# Tuning a nanobody against a bacterial conserved domain protein

The target, a bacterial conserved domain protein: MLLKDNQELQLIKNSIIEGMLDYIVNDDNPAYTKADVEEFDRILEEHLLALSKTENKNSAMKCVKMTVIKLNQLNQKAGEELIETDQREGICEYIIKAGVLLGFNNENEDITEEWREW

The starting nanobody (VHH): QVQLVESGGGLVQAGGSLRLSCAVSGRTPGGYLMGWFRQAPGKEREFVATIIWGSPTTLYADSVKGRFTISRDTAKNMVFLQMNSLKIEDTALYYCAVLRPFGGLSGLSAEGVRYWGQGTQVTVSS

Predicted structure:
Amino acid sequence: MLLKDNQELQLIKNSIIEGMLDYIVNDDNPAYTKADVEEFDRILEEHLLALSKTENKNSAMKCVKMTVIKLNQLNQKAGEELIETDQREGICEYIIKAGVLLGFNNENEDITEEWREW
Amino acid sequence: QVQLVESGGGLVQAGGSLRLSCAVSGRTPGGYLMGWFRQAPGKEREFVATIIWGSPTTLYADSVKGRFTISRDTAKNMVFLQMNSLKIEDTALYYCAVLRPFGGLSGLSAEGVRYWGQGTQVTVSS
């Protein structure tokens, strides 16, 4: 089964996205846009595709680093308001679970912590 | 505060169908999960199905996949569980639940539930 077809990963990602969209719809002056949410979605989907092509932990960790850096940059463009506590928890769960499913890390490793600015 | 009231339980013969309903009072944020858990006598509460409040994204326990369908009506603040092809093993007290959207890999366990309903009994007879 391809990572992109994993139902739990899709549940996590779509839960984050729906929360972001809910915020945009219900806030009078939202800090970020639907386009930012679409870019967030793309970054996470590209992560799964790239991670699926790796053959060892070193290359998997490079994928994790690149994804986290892209999310740092997207969050900075959104005035650091795209990724708050709830989004951070979900993003970390998504990245960690993807690595667990491929056998690169265990669920107790915060493999994102070194590079995250959120 | 969120309150959950289940209905639709009852006695049904194996192979039959039931539809459970859950009335939700209060606002559930769009990223939160609505779900169903069940508890058979002498067992722990186990995950059955979940749906994102603002999205048709769903996830099912392996034991019910293909037989049960979770859905929601956000306009009526309702969540439903359509149960088809019922088996004796499906006999349980069924709970509507609101889950935190993020709680680690075990977030679909009873420990990840923020609000519970009071439950509705489903009894499947031979």
């Amino acid at each position: 089964m391809l990572l992109k077809d994993n139902q739990e990963l899709q549940l996590i990602k779509n839960s984050i996205i729906e929360g972001m969209l809910d915020y945009i719809v219900n806030d009078d002056n939202p800090a970020y846009t639907k386009a930012d949410v679409e870019e967030f979605d793309r970054i996470l989907e590209e992560h799964l595709l790239a991670l699926s092509k790796t053959e060892n932990k070193n290359s998997a960790m490079k994928c994790v680093k690149m994804t986290v850096i892209k999310l740092n940059q997207l969050n900075q463009k959104a005035g650091e308001e795209l990724i708050e506590t709830d989004q951070r928890e979900g993003i970390c769960e998504y990245i960690i679970k993807a690595g667990v499913l491929l056998g690169f890390n265990n669920e107790n490793e915060d493999i994102t912590e070194e590079w995250r600015e959120w | 505060q969120v309150q959950l009231v289940e209905s639709g339980g009852g006695l049904v013969q194996a192979g039959g169908s039931l539809r459970l309903s859950c009335a939700v009072s209060g606002r559930t944020p769009g990223g939160y999960l609505m779900g169903w858990f069940r508890q058979a006598p002498g067992k722990e509460r186990e995950f059955v199905a979940t749906i994102i409040w603002g999205s048709p994204t769903t996830l099912y326990a392996d034991s019910v996949k293909g037989r049960f369908t979770i859905s929601r009506d956000t306009a009526k603040n309702m969540v439903f569980l359509q149960m088809n092809s019922l088996k004796i093993e499906d006999t349980a007290l069924y709970y509507c639940a609101v889950l935190r959207p993020f709680g680690g890999l075990s977030g679909l366990s009873a420990e990840g539930v923020r609000y519970w309903g009071q439950g509705t009994q489903v009894t499947v007879s031979s």

The site is helical. The nanobody's CDR1 and CDR2 loops meet the target between Gln7 and Asp22, while CDR3 reaches an acidic patch containing target Asp86, Glu89 and Glu93. Numbering is sequential along each chain and follows no antibody scheme.

All structures and binding effects here are computed predictions, not laboratory measurements. Each variant is built from, and compared with, the best design so far, called the incumbent.

## 1. I52V

Binder Ile52, in CDR2, rests against target Leu11, Asn14, Ser15 and Glu18. I52V trims it by one carbon.

The variant is expected to be a stronger binder and becomes the incumbent. Val52 gives up Asn14 but keeps the other contacts, and binder Thr57 now reaches target Gln10. The smaller side chain may let the loop settle more comfortably against the helix.

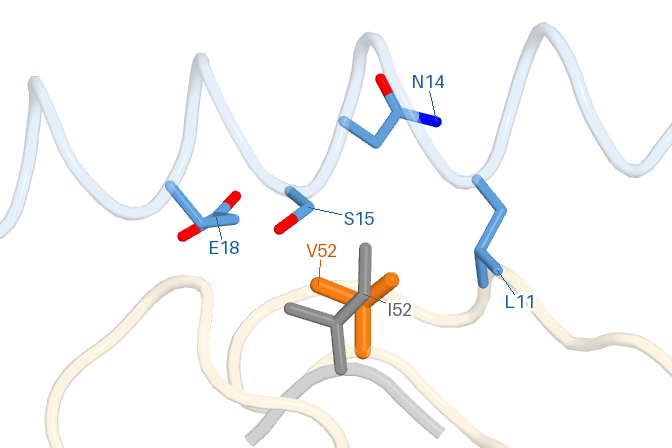
I52V with target Leu11, Asn14, Ser15 and Glu18, showing the old side chain in gray, the new in orange and target residues in blue. Dashes in these pictures mark polar contacts in a single prediction; the text goes by what most predictions agree on, which may be fewer bonds.

## 2. F102Y and A110G

In CDR3, F102Y adds a hydroxyl to a ring lying against target Ile16, Asp86 and Gly90. A110G shortens a residue with no steady target contact.

A weaker binder is expected, so both changes are dropped. Of those partners, Tyr102 keeps only Asp86. Binder Val52 loses target Leu11, although binder Leu105 gains contact with target Glu8 and a backbone hydrogen bond to Glu93. The hydroxyl may displace the ring, or glycine may loosen the loop.

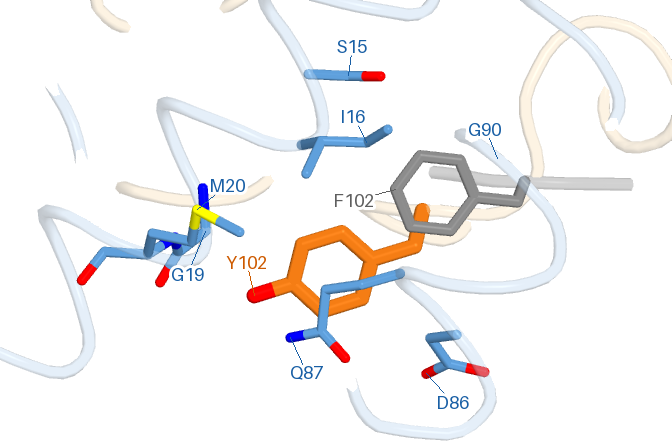
F102Y with target Ser15, Ile16, Asp86, Gly90 and their neighbors.

## 3. L99A and R100K

Both changes lie in CDR3, where Leu99 has no steady target contact and Arg100 only grazes target Glu89.

This pair is expected to make a stronger binder and joins I52V in the incumbent. Ala99 stays off the target, and Lys100 brushes target Asp86. Binder Leu105 gains target Glu8, while binder Phe102 eases off target Gly90. The benefit may come from a shift in loop shape, and neither change can be credited alone.

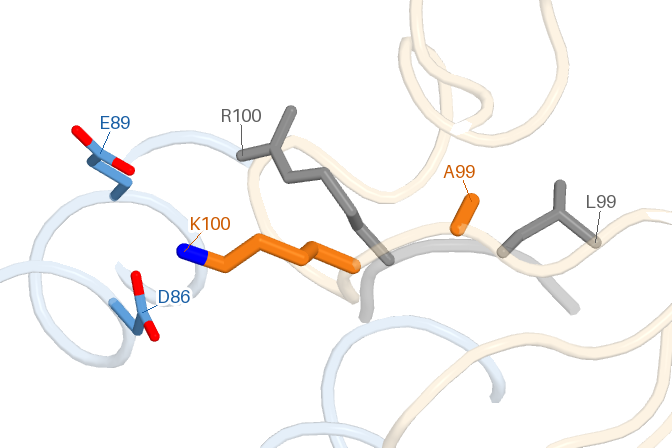
R100K and L99A with target Asp86 and Glu89.

## 4. G112R

G112R puts a long, positive side chain on a CDR3 glycine that makes no lasting contact with the target.

The result is expected to be a weaker binder and is set aside. Arg112 finds no steady partner either, so the contacts do not explain the loss.

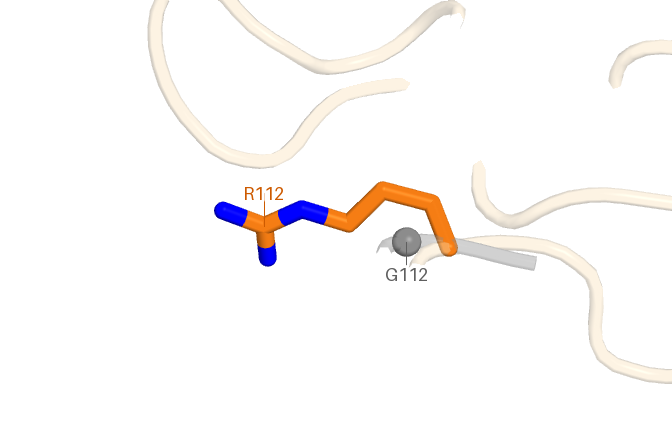
G112R, with no target residue close enough to draw.

## 5. L33I and F102Y

L33I moves the branch point of a CDR1 side chain touching target Leu11. F102Y alters the CDR3 ring, which in this incumbent rests on target Glu89.

The variant is expected to be a much weaker binder, and the incumbent stays. Ile33 still touches Leu11, but binder Leu59 loses it, and Tyr102 only skims its surroundings, including Glu89. Poorer seating in both regions is plausible, with either change potentially responsible.

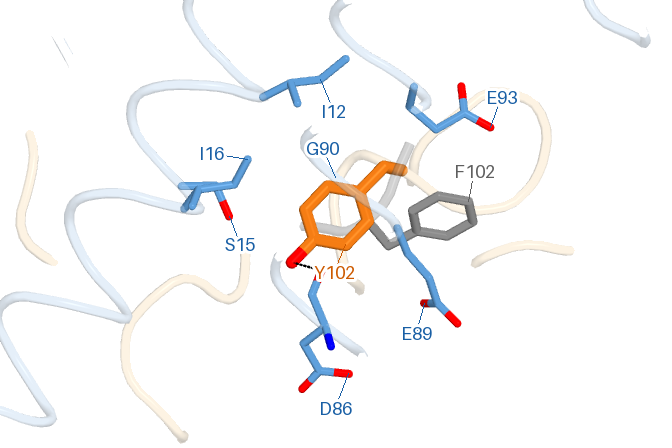
F102Y with target Ser15, Ile16, Asp86, Glu89 and their neighbors, the old binder laid onto the new pose.

## 6. F102H

F102H replaces the phenyl ring resting on target Glu89 with a smaller, more polar ring.

This change alone is expected to give a much weaker binder and is discarded. The model cannot place the variant reliably, so its contacts are unknown. The position probably needs phenylalanine's broad nonpolar face, which can lie along the carbon portion of a glutamate.

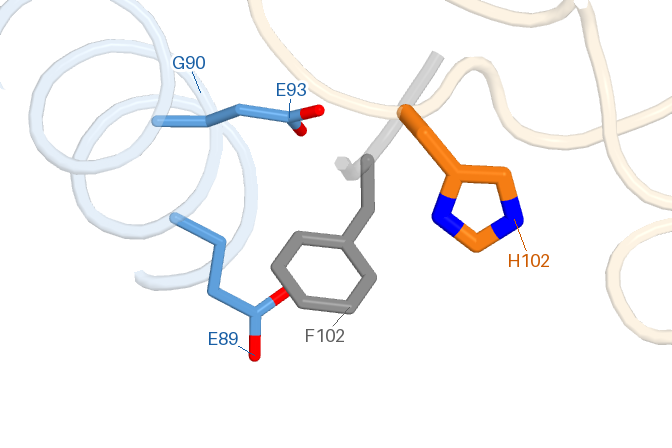
F102H laid onto the incumbent's pose, with target Glu89, Gly90 and Glu93.

## 7. F102Y and A110G

This pair returns, now alongside Ala99 and Lys100. Beforehand, binder Phe102 leans on target Glu89, and binder Ala110 has no steady partner.

Again a weaker binder is expected, and the pair is dropped. Tyr102 makes only glancing contact with target Ser15, Asp86, Glu89 and Gly90, while Gly110 stays clear. Every Tyr102 variant fares worse, suggesting the hydroxyl fits poorly, though tyrosine is never tested alone.

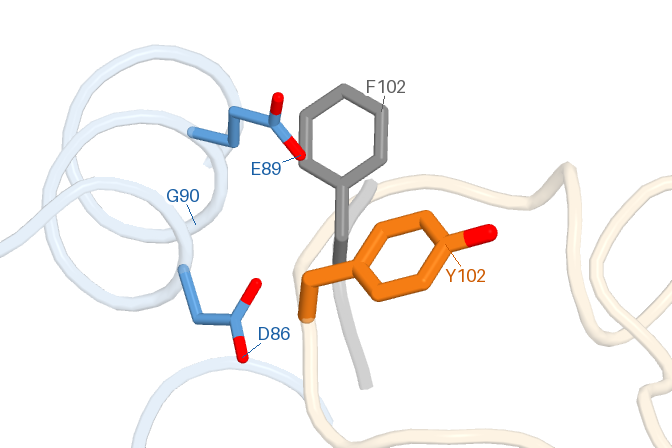
F102Y with target Asp86, Glu89 and Gly90.

## 8. G103K

Binder Gly103, in CDR3, lightly touches target Glu93. G103K places a positive side chain near that acid.

The variant is expected to be a much weaker binder and is not kept. Lys103 still only grazes Glu93, forming no salt bridge. The loop may depend on glycine's small size or backbone freedom, and a nearby opposite charge does not guarantee a pairing.

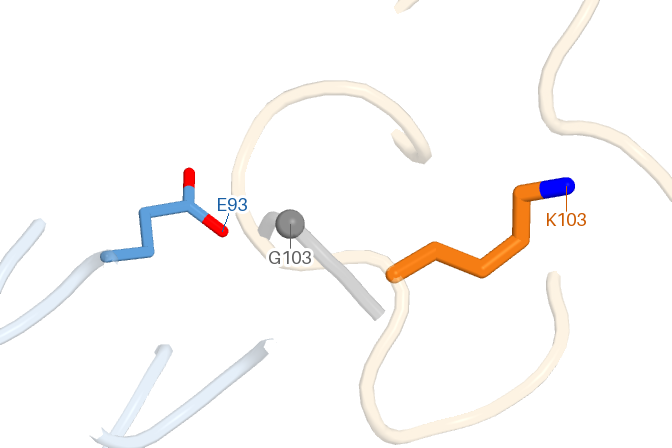
G103K with target Glu93.

## 9. G31Y and F102R

G31Y adds a ring to the CDR1 glycine whose backbone hydrogen-bonds to target Ser15. F102R swaps the ring on target Glu89 for a positive side chain.

Together they are expected to produce a much weaker binder, leaving the incumbent in place. No dependable binding pose emerges. Crowding at position 31 and loss of the nonpolar ring at 102 are both plausible causes.

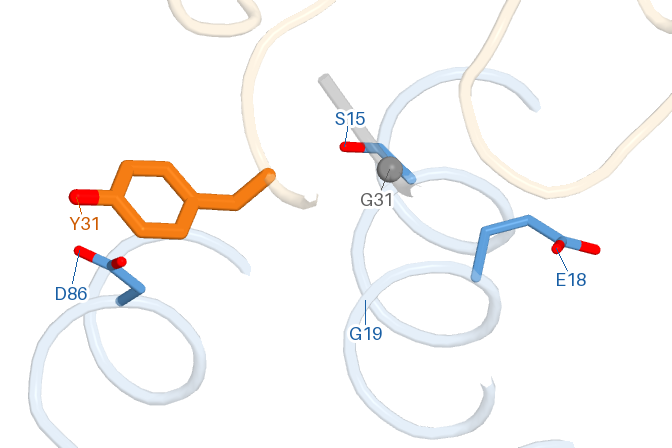
G31Y laid onto the incumbent's pose, with target Ser15, Glu18, Gly19 and Asp86.

## 10. L33I and T57V

Binder Leu33 and Thr57 both touch target Leu11, and Thr57, in CDR2, also contacts and hydrogen-bonds to target Asn14. L33I reshapes the first, while T57V replaces the second's hydroxyl with a methyl.

A much weaker binder is expected, so neither change is kept. Ile33 retains Leu11, but binder Thr50 loses it. Val57 touches target Gln10, Leu11 and Asn14 without the hydrogen bond. That missing bond may matter, although L33I also appears in variant 5 and could contribute.

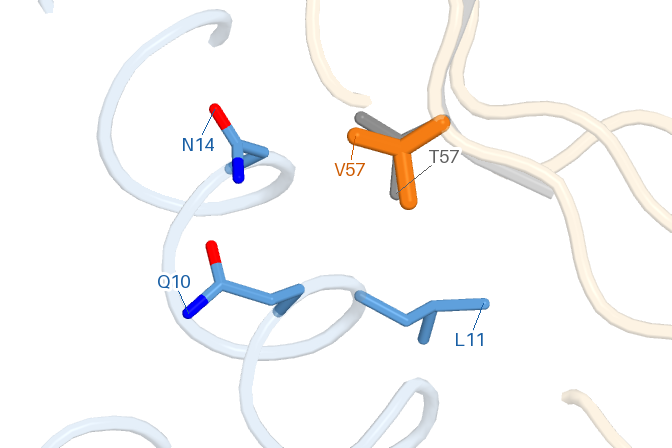
T57V with target Gln10, Leu11 and Asn14.

## 11. V52I and A99L

V52I and A99L restore two starting residues. Binder Val52 sits against target Leu11, Ser15 and Glu18, while binder Ala99 has no steady contact.

The variant is expected to be a weaker binder, so Val52 and Ala99 remain. Ile52 regains target Asn14, and Leu99 stays off the target. This agrees with variant 1, where the extra reach brings no benefit, but leaves position 99's own contribution unresolved.

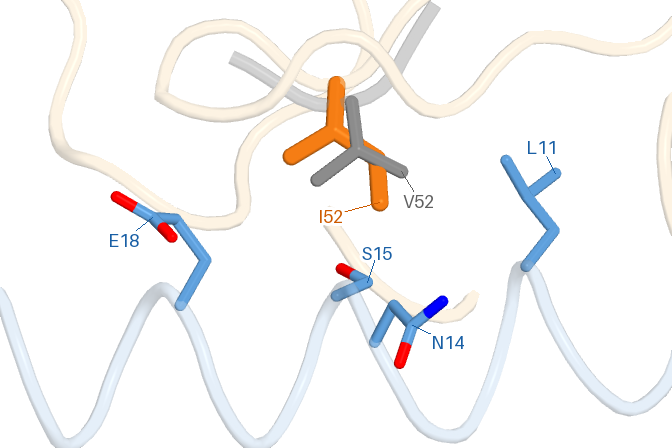
V52I with target Leu11, Asn14, Ser15 and Glu18.

## 12. G54D and L108F

G54D adds an acid to a CDR2 glycine that brushes target Glu18. L108F enlarges a CDR3 residue in faint contact with target Leu11.

The combination is expected to be a much weaker binder and is dropped. Its pose is too uncertain to read contacts from. Asp54 might be repelled by target Glu18 and Asp22, or either larger side chain might not fit.

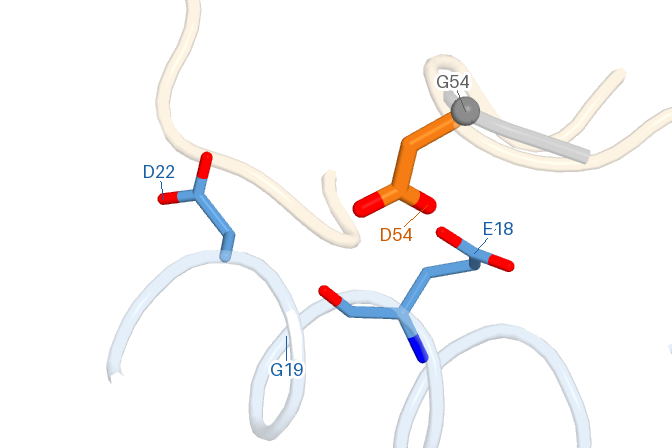
G54D laid onto the incumbent's pose, with target Glu18, Gly19 and Asp22.

## 13. V52L

V52L lengthens the CDR2 side chain touching target Leu11, Ser15 and Glu18 and moves its branch outward.

The expectation is a much weaker binder, and valine stays. Leu52 adds target Asn14. Binder Gly54 and Ser55 gain backbone hydrogen bonds to Glu18, but Ser55 no longer nestles against it. Leucine seems to push CDR2 into a less favorable arrangement that the new bonds cannot offset.

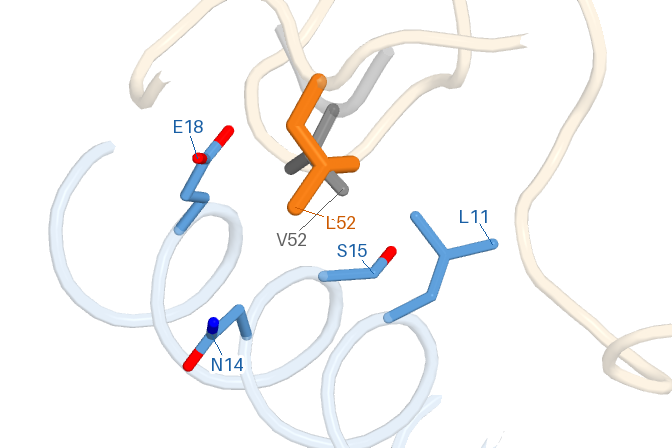
V52L with target Leu11, Asn14, Ser15 and Glu18.

## 14. G54Y

G54Y puts a large aromatic ring on the CDR2 glycine that just reaches target Glu18.

This variant is expected to be a much weaker binder and is set aside. Tyr54 lies against Glu18, and binder Phe102 gains target Ile16. However, binder Thr50, Val52 and Ser55 lose their packing against target Leu11, Ser15 and Glu18, respectively. The ring appears to win its contact by unseating its neighbors.

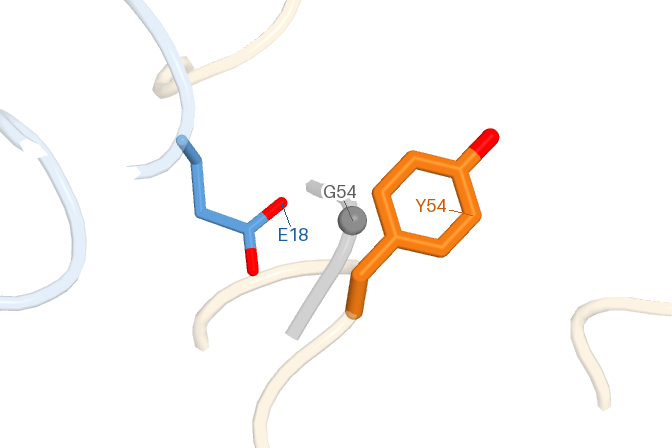
G54Y with target Glu18.

## 15. G31A

G31A adds just a methyl group to the CDR1 glycine whose backbone bonds to target Ser15.

It is expected to yield a much weaker binder, so glycine stays. Ala31 has no steady target contact. Binder Val52 trades target Leu11 and Ser15 for Asn14, and binder Ser55 loses target Glu18. The close approach to Ser15 probably requires glycine's size or backbone angles, which would also fit variant 9.

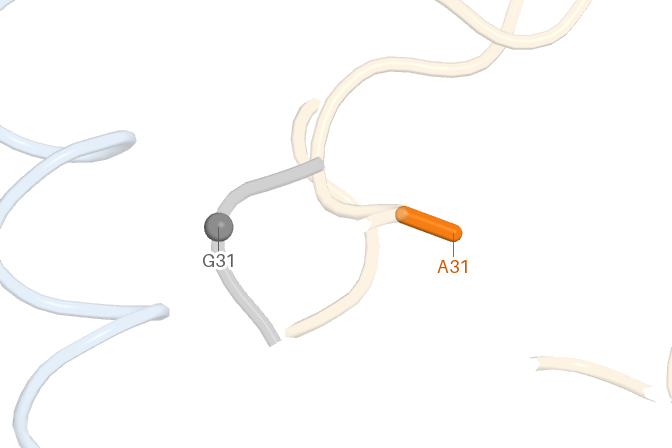
G31A with the old binder laid onto the new pose and no target residue close enough to draw.

## 16. P101N and F102Q

In CDR3, Pro101 skims target Ser15 and Phe102 rests on target Glu89. P101N and F102Q replace both with polar amides.

A much weaker binder is expected, and the incumbent stands. No trustworthy pose is found. Losing the phenyl ring is a likely cause, given variant 6, though losing proline's rigidity may add to it.

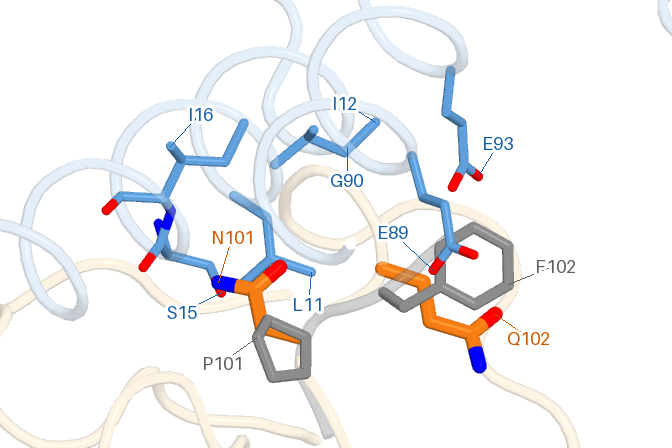
F102Q and P101N laid onto the incumbent's pose, with target Ser15, Ile16, Glu89, Glu93 and their neighbors.

## The final design

The best design is variant 3, carrying I52V, L99A and R100K. It is expected to be a much stronger binder than the starting nanobody, and its interface is predicted with confidence.

Its sequence: QVQLVESGGGLVQAGGSLRLSCAVSGRTPGGYLMGWFRQAPGKEREFVATIVWGSPTTLYADSVKGRFTISRDTAKNMVFLQMNSLKIEDTALYYCAVAKPFGGLSGLSAEGVRYWGQGTQVTVSS

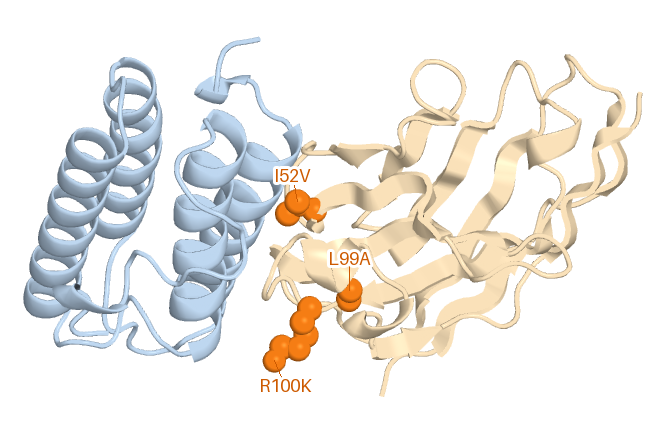
The final complex, with the target in pale blue, the binder in pale orange and side chains that differ from the start as orange spheres.

## What this target wants from a binder

The predictions favor a close fit around target Leu11, supplied by binder Leu33, Thr50, Val52, Thr57 and Leu59. Position 52 does best with compact, nonpolar valine, ahead of isoleucine and well ahead of leucine. Polar contacts run along the same helix: binder Thr57 hydrogen-bonds to target Asn14, the binder's Gly31 backbone bonds to target Ser15, and binder Arg27 forms a salt bridge with target Asp22.

On the acidic patch, they favor binder Phe102 against target Glu89, with the backbones of binder Gly104 and Leu105 bonding to target Glu93. Binder Ala99 and Lys100 are favored as a pair, despite little direct contact.

The predictions argue against more polar replacements for Phe102 and against adding side chains at binder Gly31, Gly54 or Gly103. Extra positive charge helps nowhere it is tried, acidic though the target is. Here, preserving how the loops sit appears to matter more than adding contacts.